# Mutating a minibinder against arsenate reductase

The target was arsenate reductase: MITIYHNPRCSKSRETLALIETLNTTGAPVNVVEYLKTPPTVEELETLHHQLGRPMRDMLRDGEEPYKTLDLGRAELTDAEAYAAIAAHPILLQRPIVVYRGKAAIGRPPEAVRALFE

The starting design was a 63-residue minibinder: MLSRGTKLWLEVIAAQARIVREARRRAGSGRGRREYERALRRLIAYAEAFENHLEIEAERRAQ

Computed backbone of the complex, before any changes:
Amino acid sequence: MITIYHNPRCSKSRETLALIETLNTTGAPVNVVEYLKTPPTVEELETLHHQLGRPMRDMLRDGEEPYKTLDLGRAELTDAEAYAAIAAHPILLQRPIVVYRGKAAIGRPPEAVRALFE
Amino acid sequence: MLSRGTKLWLEVIAAQARIVREARRRAGSGRGRREYERALRRLIAYAEAFENHLEIEAERRAQ
């Protein structure tokens, strides 16, 4: 199963969804998660972070109001605090994120997700 | 009984409260007072995020 954490109002999210449809030559099911409507849990975010294998800050959008008000730019921020913040304020989640075969990639640029299919 | 997300938020809130208490003890100076005020504002923001978390969990349970 391919999962995409998707925001339909985001052009890179739309471009990435279109790209994974073309890369999905085996016809695996595509699970589109609109994370602003169905916020990820702390457990899901922890799993996603491990599948991504990148620094925690790559999953955070630093231009959003909760980023400022929760002071998420501080050096001592823990991963646990970041998961909690995103779960409570899903607008903080960097998008799109695609999960396939136990690995994840951020579609910025959209082409970065090609590695999940290789 | 408590979800992992709720347990985590309780730990986060407790940690911020400890930071506020420690900063309060040092608030006798101009720099110390500014640090205390910053810590307090952050604790308030975390409490508001915790309320959001609880509402999201309640909506999830209602489904």
């Amino acid at each position: 199963m391919i999962t995409i954490y998707h925001n339909p109002r985001c052009s890179k999210s739309r471009e990435t969804l279109a790209l994974i449809e073309t890369l999905n030559t085996t016809g695996a099911p595509v699970n589109v998660v609109e994370y602003l409507k169905t916020p990820p849990t702390v457990e899901e975010l922890e799993t996603l972070h491990h599948q991504l294998g990148r620094p925690m800050r790559d999953m955070l959008r630093d231009g959003e109001e909760p980023y400022k008000t929760l002071d998420l730019g501080r050096a001592e921020l823990t991963d646990a605090e970041a998961y909690a913040a995103i779960a409570a304020h899903p607008i903080l989640l960097q998008r799109p994120i695609v999960v396939y075969r136990g690995k994840a990639a951020i579609g910025r640029p959209p082409e970065a997700v090609r590695a999940l299919f290789e | 009984m408590l979800s992992r997300g709720t347990k985590l938020w309780l730990e986060v809130i407790a940690a911020q409260a400890r930071i506020v208490r420690e900063a309060r003890r040092r608030a006798g100076s101009g720099r110390g007072r500014r640090e205390y005020e910053r810590a307090l504002r952050r604790l308030i923001a975390y409490a508001e995020a915790f309320e959001n978390h609880l509402e999201i969990e309640a909506e999830r349970r209602a489904q």

All structures and binding effects described here were computed, not measured.

## A49E

The first mutant, A49E in the binder's second helix, ranked far lower than the starting design. Ala49 had rested against the target's Leu70, and with glutamate there the binder could not be placed reliably. A larger, charged side chain probably fitted poorly beside that nonpolar leucine. The starting sequence remained the working design.

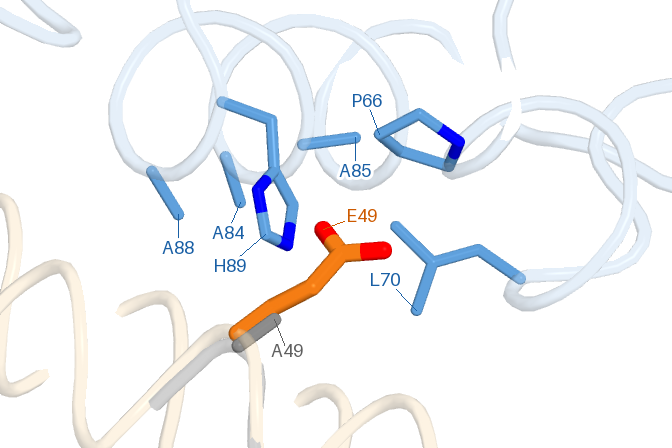
A49E laid onto the earlier pose, with the old side chain gray, the new one orange, and target residues including Leu70, Ala85 and His89 blue. These views use one predicted model apiece and draw its polar contacts as dashes; the text goes by what most predictions agree on, which may be fewer bonds.

## L8V

L8V, in the first helix, ranked higher and became the working design. Leu8 had touched the target's Val42, Ala80 and Ala84, whereas Val8 reached Val42 and Ala80 but not Ala84. Added contact therefore did not explain the gain. The shorter side chain, still hydrophobic, may have let the helix sit more comfortably against this patch.

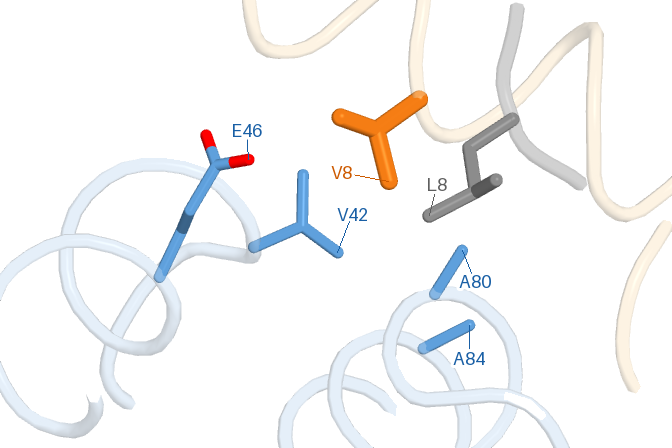
L8V beside the target's Val42, Glu46, Ala80 and Ala84.

## G5I and Y46S

Combining G5I in the first helix with Y46S in the second gave a mutant that ranked far lower, and both were dropped. Gly5 had grazed the target's Val42 and Glu43. Tyr46 had lain against the target's Leu70, Glu81, Ala84 and Ala85, with a hydrogen bond to Glu81. No dependable pose emerged for the mutant. Crowding by isoleucine, loss of the aromatic ring, or both could have been responsible.

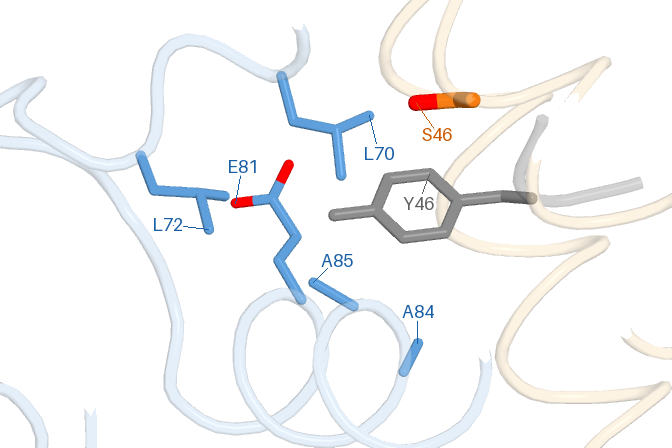
Y46S among the target's Leu70, Leu72, Glu81, Ala84 and Ala85.

## H53Y

With H53Y in the second helix, the design ranked higher, and the mutation was carried forward alongside L8V. His53 had made no consistent contact, but Tyr53 lay against the target's Ala87 and Ala88. Alanines offer a low, nonpolar surface, which the larger ring plausibly covered better. Elsewhere, the binder's Asn52 gained a hydrogen bond to the backbone of target Ala88, while its Arg42 and Arg60 gained packing against target Asp71 and Thr41, respectively.

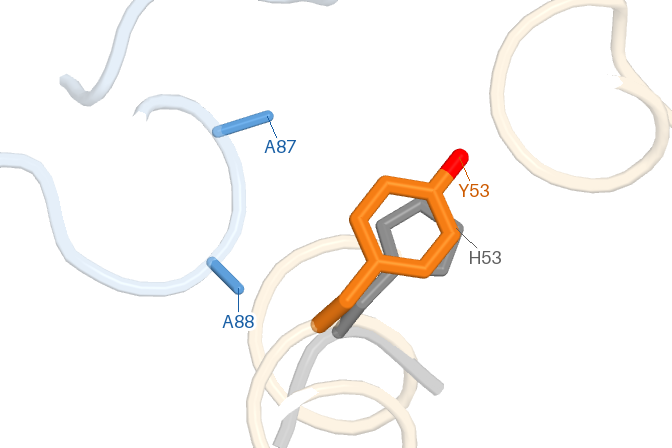
H53Y by the target's Ala87 and Ala88, with the old binder laid onto the new pose.

## A49K and I56M

The second-helix pair A49K and I56M ranked far below the working design and was discarded. Ala49 had contacted the target's Leu70, and Ile56 its Pro39 and Ala88, but the mutant had no trustworthy pose to compare. The resemblance to A49E suggested that position 49 tolerated long, charged side chains poorly, although the methionine could also have contributed.

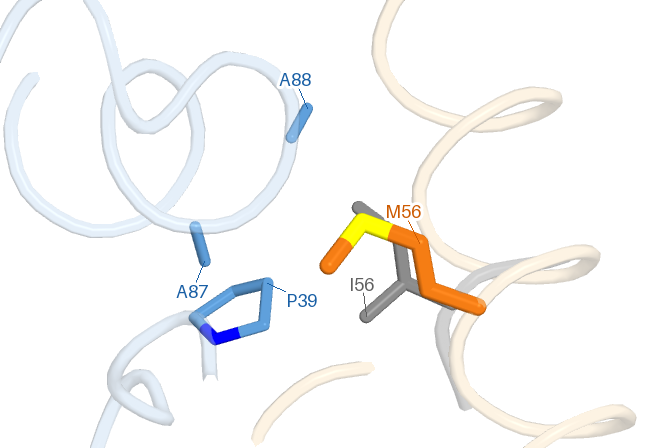
I56M laid onto the earlier pose, near the target's Pro39, Ala87 and Ala88.

## Y46H

Y46H, in the second helix, ranked lower, so tyrosine stayed. In the working design, Tyr46 touched the target's Leu70 and hydrogen-bonded to its Arg74 and Glu81. His46 kept only the Leu70 contact, perhaps because its smaller ring could not span the site. The binder also lost the hydrogen bond from Gln16 to target Glu81 and the packing of Arg42 against target Arg74.

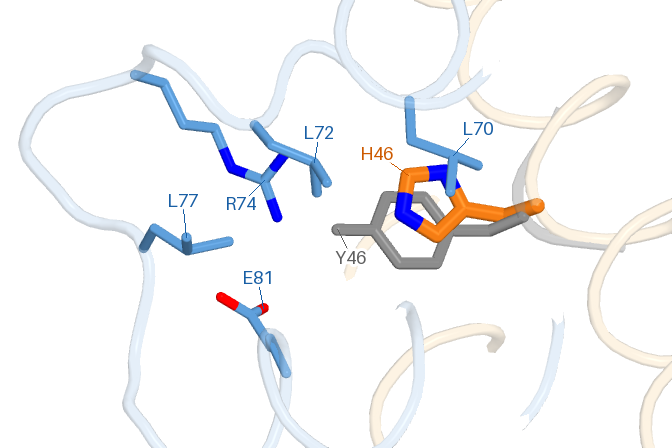
Y46H with nearby target residues, including Leu70, Arg74 and Glu81.

## V8A

The first-helix mutation V8A lowered the ranking and was not kept. Where Val8 had nestled against the target's Val42 and Ala80, Ala8 only brushed Val42, and the binder's Tyr46 lost its hydrogen bond to target Glu81. Read alongside L8V, this suggested a preferred size: trimming leucine to valine helped, but a lone methyl group left too little to pack.

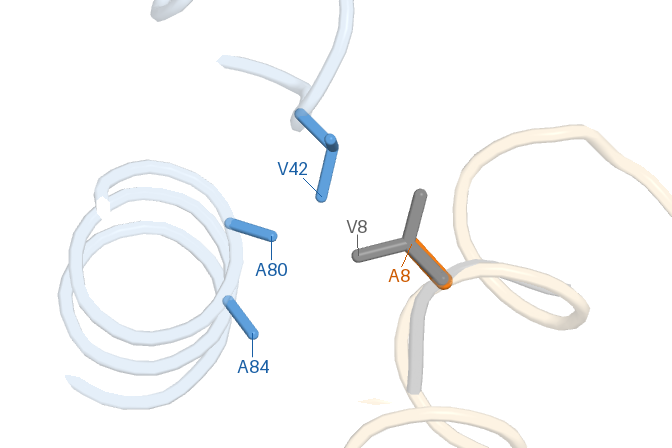
V8A facing the target's Val42, Ala80 and Ala84.

## Q16N

The mutant carrying Q16N in the first helix ranked lower and was set aside. Asn16 hydrogen-bonded to the target's Glu81, as Gln16 had. However, hydrogen bonds disappeared between binder Trp9 and the backbone of target Ala84, and between binder Tyr46 and target Glu81. Asparagine is one methylene shorter, so keeping its own bond may have required a small shift that disturbed the others.

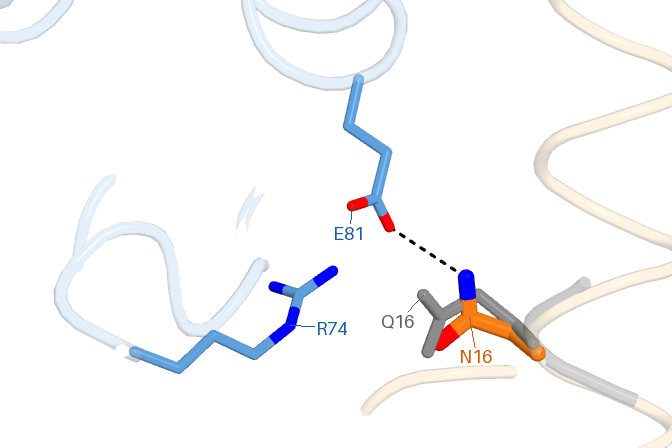
Q16N near the target's Arg74 and Glu81.

## G5K

G5K, in the first helix, ranked far lower, leaving the working design unchanged. Gly5 had only skimmed the target's Val42 and Glu43, yet the lysine mutant could not be positioned with confidence. Lysine might have been expected to pair with that glutamate, but there was probably too little room. The same crowding would fit the earlier mutant containing G5I.

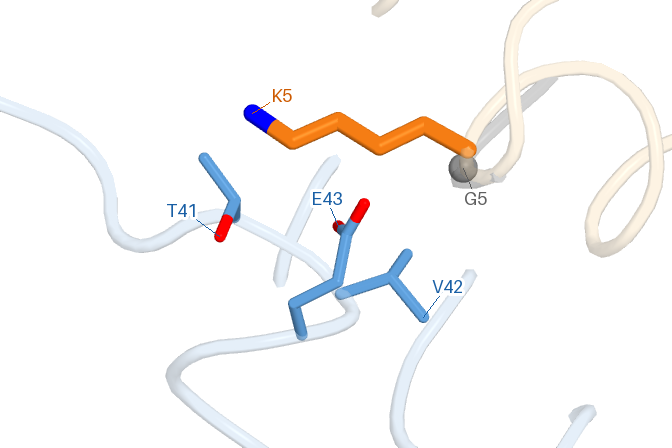
G5K laid onto the earlier pose, beside the target's Thr41, Val42 and Glu43.

## Q16N and Y53F

Together, Q16N in the first helix and Y53F in the second ranked about level with the working design, and neither was adopted. Asn16 preserved the hydrogen bond to the target's Glu81, and Phe53 covered its Ala87 and Ala88 as tyrosine had. This suggested that the ring at position 53 mattered more than the hydroxyl. The contacts did not explain why Q16N cost something alone but not in this pair.

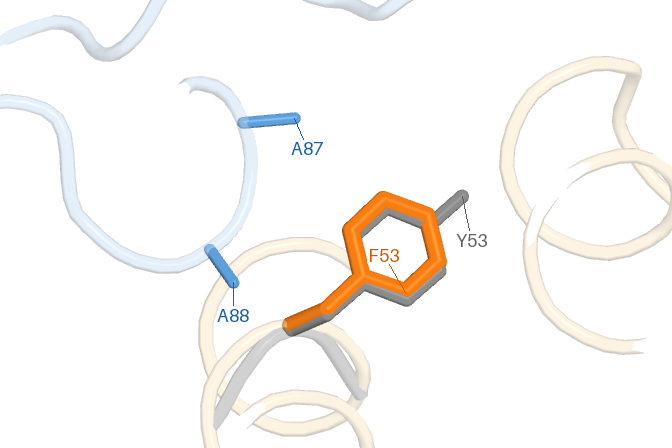
Y53F over the target's Ala87 and Ala88.

## W9A and Y46F

W9A in the first helix, paired with Y46F in the second, left the ranking about the same and was not carried forward. Trp9 had covered the target's Ala84 and Ala88 and hydrogen-bonded to the Ala84 backbone, whereas Ala9 hardly reached Ala84. Phe46 gave up tyrosine's hydrogen bonds to target Arg74 and Glu81 but packed against Leu70 and Glu81.

The binder's Val12 also gained contact with target Ala80, and its Ala45 replaced Ala49 against target Leu70. This repacking may have offset the loss of tryptophan, so neither mutation could be assumed neutral alone.

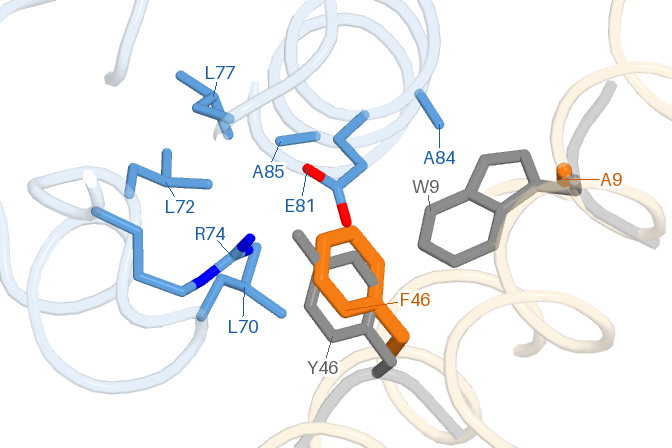
Y46F and W9A with target residues including Leu70, Arg74, Glu81 and Ala84.

## R38T

R38T, in the second helix, made little difference to the ranking, and arginine was retained. Arg38 had only grazed the target's Asp71, and Thr38 found no regular partner. The binder's Arg42 also lost contact with target Leu70. Despite the opposite charges of arginine and aspartate, position 38 appeared to contribute little.

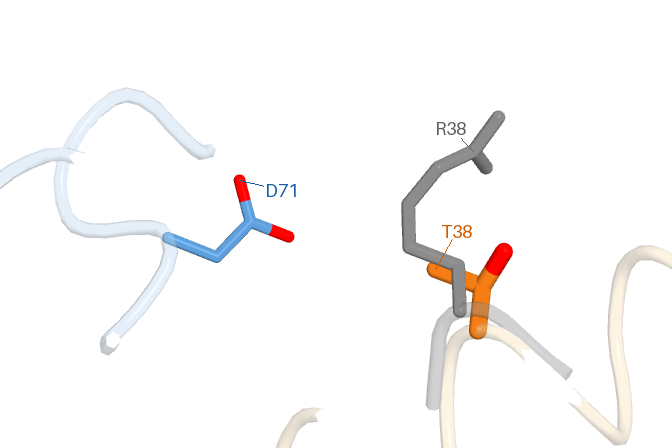
R38T beside the target's Asp71.

## V8W

With V8W in the first helix, the mutant ranked far lower and was rejected. Trp8 kept valine's contacts with the target's Val42 and Ala80 and added Glu46 and Tyr83, while the binder's Tyr46 lost its hydrogen bond to target Glu81. Touching more of the target did not mean a better fit: the bulky indole may have wedged the helix out of its preferred position.

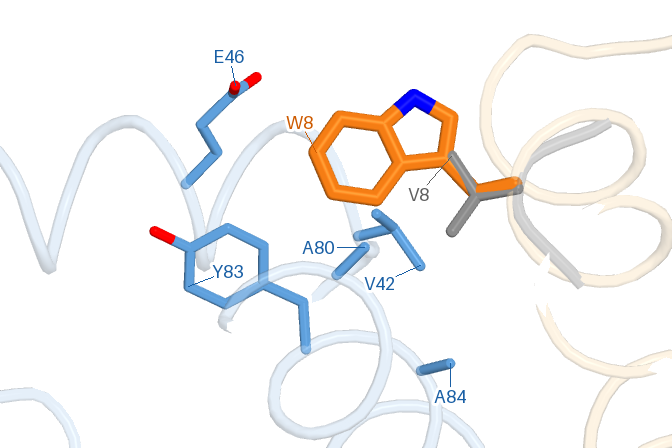
V8W among the target's Val42, Glu46, Ala80, Tyr83 and Ala84.

## Y46W and N52I

The second-helix mutations Y46W and N52I together ranked on a par with the working design, which stayed as it was. Trp46 traded tyrosine's hydrogen bonds to target Arg74 and Glu81 for one to the Leu70 backbone, and it lay against Leu70, Leu72, Glu81 and Ala85. Ile52 replaced asparagine's hydrogen bond to the backbone of target Ala88 with nonpolar contact.

Losses elsewhere may have cancelled the new packing. Binder Trp9 lost its bond to the backbone of target Ala84, and binder Ala49 and Tyr53 came away from target Leu70 and Ala87, respectively.

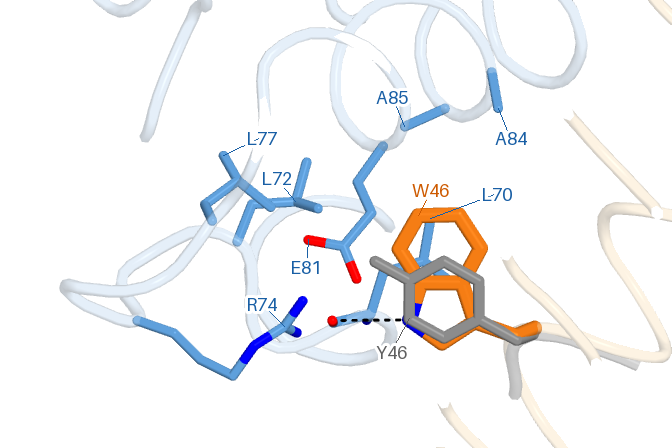
Y46W with target residues including Leu70, Leu72, Glu81 and Ala85.

## W9F and A15L

The first-helix mutations W9F and A15L together ranked higher, and both joined L8V and H53Y in the working design. Phe9 could not make tryptophan's hydrogen bond to the backbone of target Ala84, but it still covered Ala84 and Ala88. Ala15 had lacked a steady partner, whereas Leu15 reached the target's Glu81, whose methylene groups can support nonpolar packing.

The binder's Val12 gained contact with target Ala80, and its Ala49 left target Leu70. Binder Tyr46 now packed against target Glu81 and bonded to its backbone instead of its side chain. The gain could not be assigned to either mutation alone.

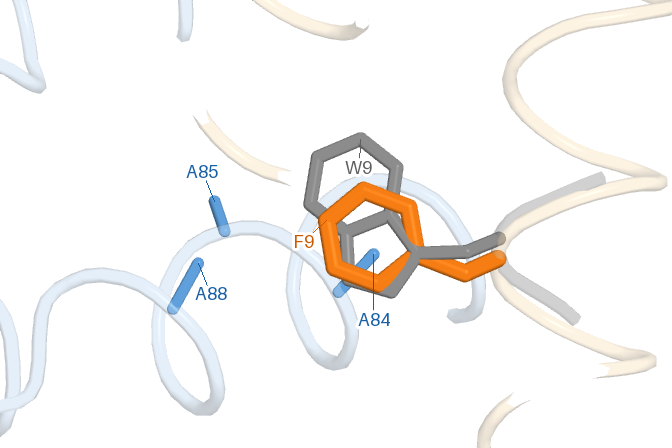
W9F next to the target's Ala84, Ala85 and Ala88.

## F9T

F9T, in the first helix, ranked far below the new working design, so phenylalanine stayed. Thr9 made no lasting contact where Phe9 had covered the target's Ala84 and Ala88, and the binder's Arg60 lost its packing against target Thr41. Threonine seemed too short to reach the patch. Size alone was an incomplete explanation, however, since alanine had been tolerated here alongside Y46F in an earlier design.

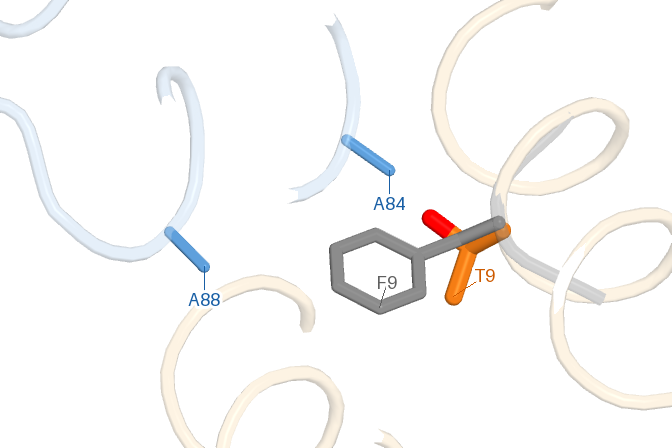
F9T opposite the target's Ala84 and Ala88.

## V8Y

The ranking fell with V8Y in the first helix, and the mutation was dropped. Tyr8 contacted the target's Val42 and Ala80, as valine had, and also reached its Tyr83. As with tryptophan, the extra contact brought no benefit. Valine had now outranked alanine, leucine, tyrosine and tryptophan, consistent with a site suited to a compact hydrophobic group.

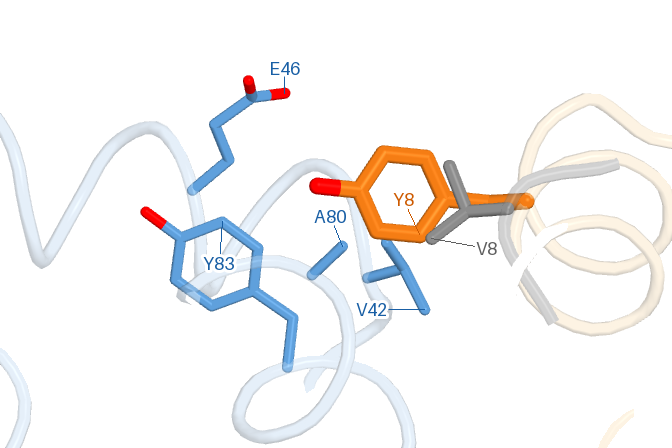
V8Y beside the target's Val42, Glu46, Ala80 and Tyr83.

## F9V

The first-helix mutant F9V ranked far lower and was not kept. Val9 only brushed the target's Ala84 and lacked phenylalanine's contact with Ala88. The binder also lost the packing of Arg42 against target Asp71 and the bond from Asn52 to the backbone of target Ala88. Being nonpolar was apparently not enough. Valine and threonine are both short and branched at the beta carbon, which suits helices less well than alanine does. That, or the different accompanying residues, might explain why the mutant containing W9A had held level.

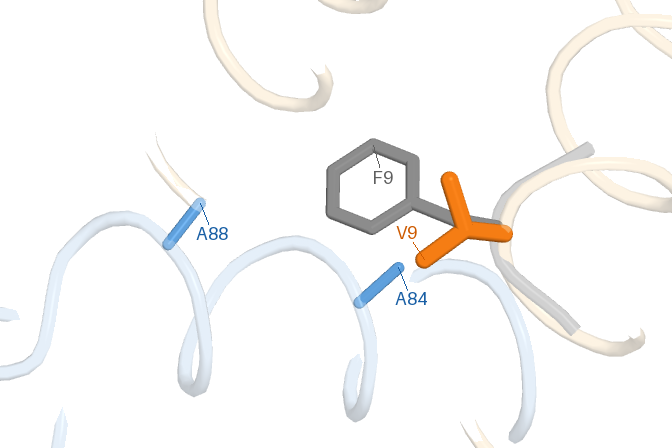
F9V near the target's Ala84 and Ala88.

## The final design: L8V, W9F, A15L and H53Y

The best design overall carried L8V, W9F, A15L and H53Y. It ranked far higher than the start, and its interface was predicted with confidence.

Its sequence was: MLSRGTKVFLEVIALQARIVREARRRAGSGRGRREYERALRRLIAYAEAFENYLEIEAERRAQ

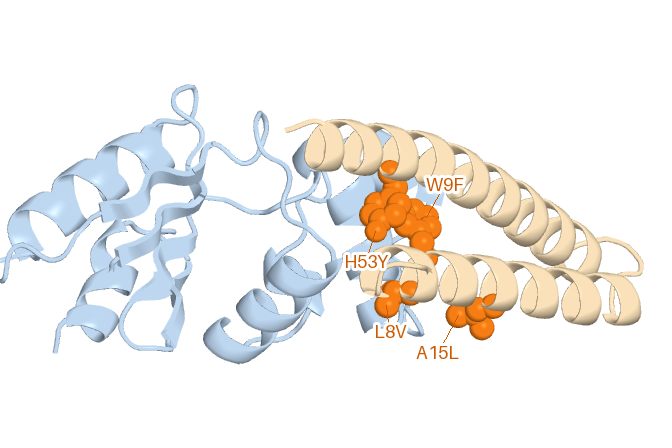
The whole final complex, with the target pale blue, the binder pale orange, and the side chains changed by L8V, W9F, A15L and H53Y as orange spheres.

## What this target wanted from a binder

The predictions favored nonpolar side chains sized to fit the target's alanine-rich helix and its surroundings. Binder position 8 did best with valine against target Val42 and Ala80. Aromatic rings suited positions 9 and 53, covering target Ala84, Ala87 and Ala88, and a large aromatic ring suited position 46, by target Leu70 and Glu81. Tyrosine was retained there, with phenylalanine and tryptophan tolerated in double mutants. Binder Val12 and Leu15 extended the packing around target Glu81, although Leu15 was never introduced alone.

Polar contacts surrounded this core. Glutamine was preferred to asparagine at binder position 16, opposite target Glu81, when that was the only change. The binder's Arg4 and Arg42 formed modelled salt bridges with target Glu46 and Asp71, its Asn52 and Arg60 bonded to the target backbone at Ala88 and Pro39, and its Ile56 rested on Pro39. The individual importance of these residues was not isolated.

The predictions argued against lysine in place of the binder's Gly5 and glutamate in place of Ala49, and probably against bulky residues generally at both. They also disfavored alanine or aromatic rings at position 8, threonine or valine at position 9, and histidine at position 46. Matching each side chain to the available space appeared to matter more for predicted binding than simply adding contacts.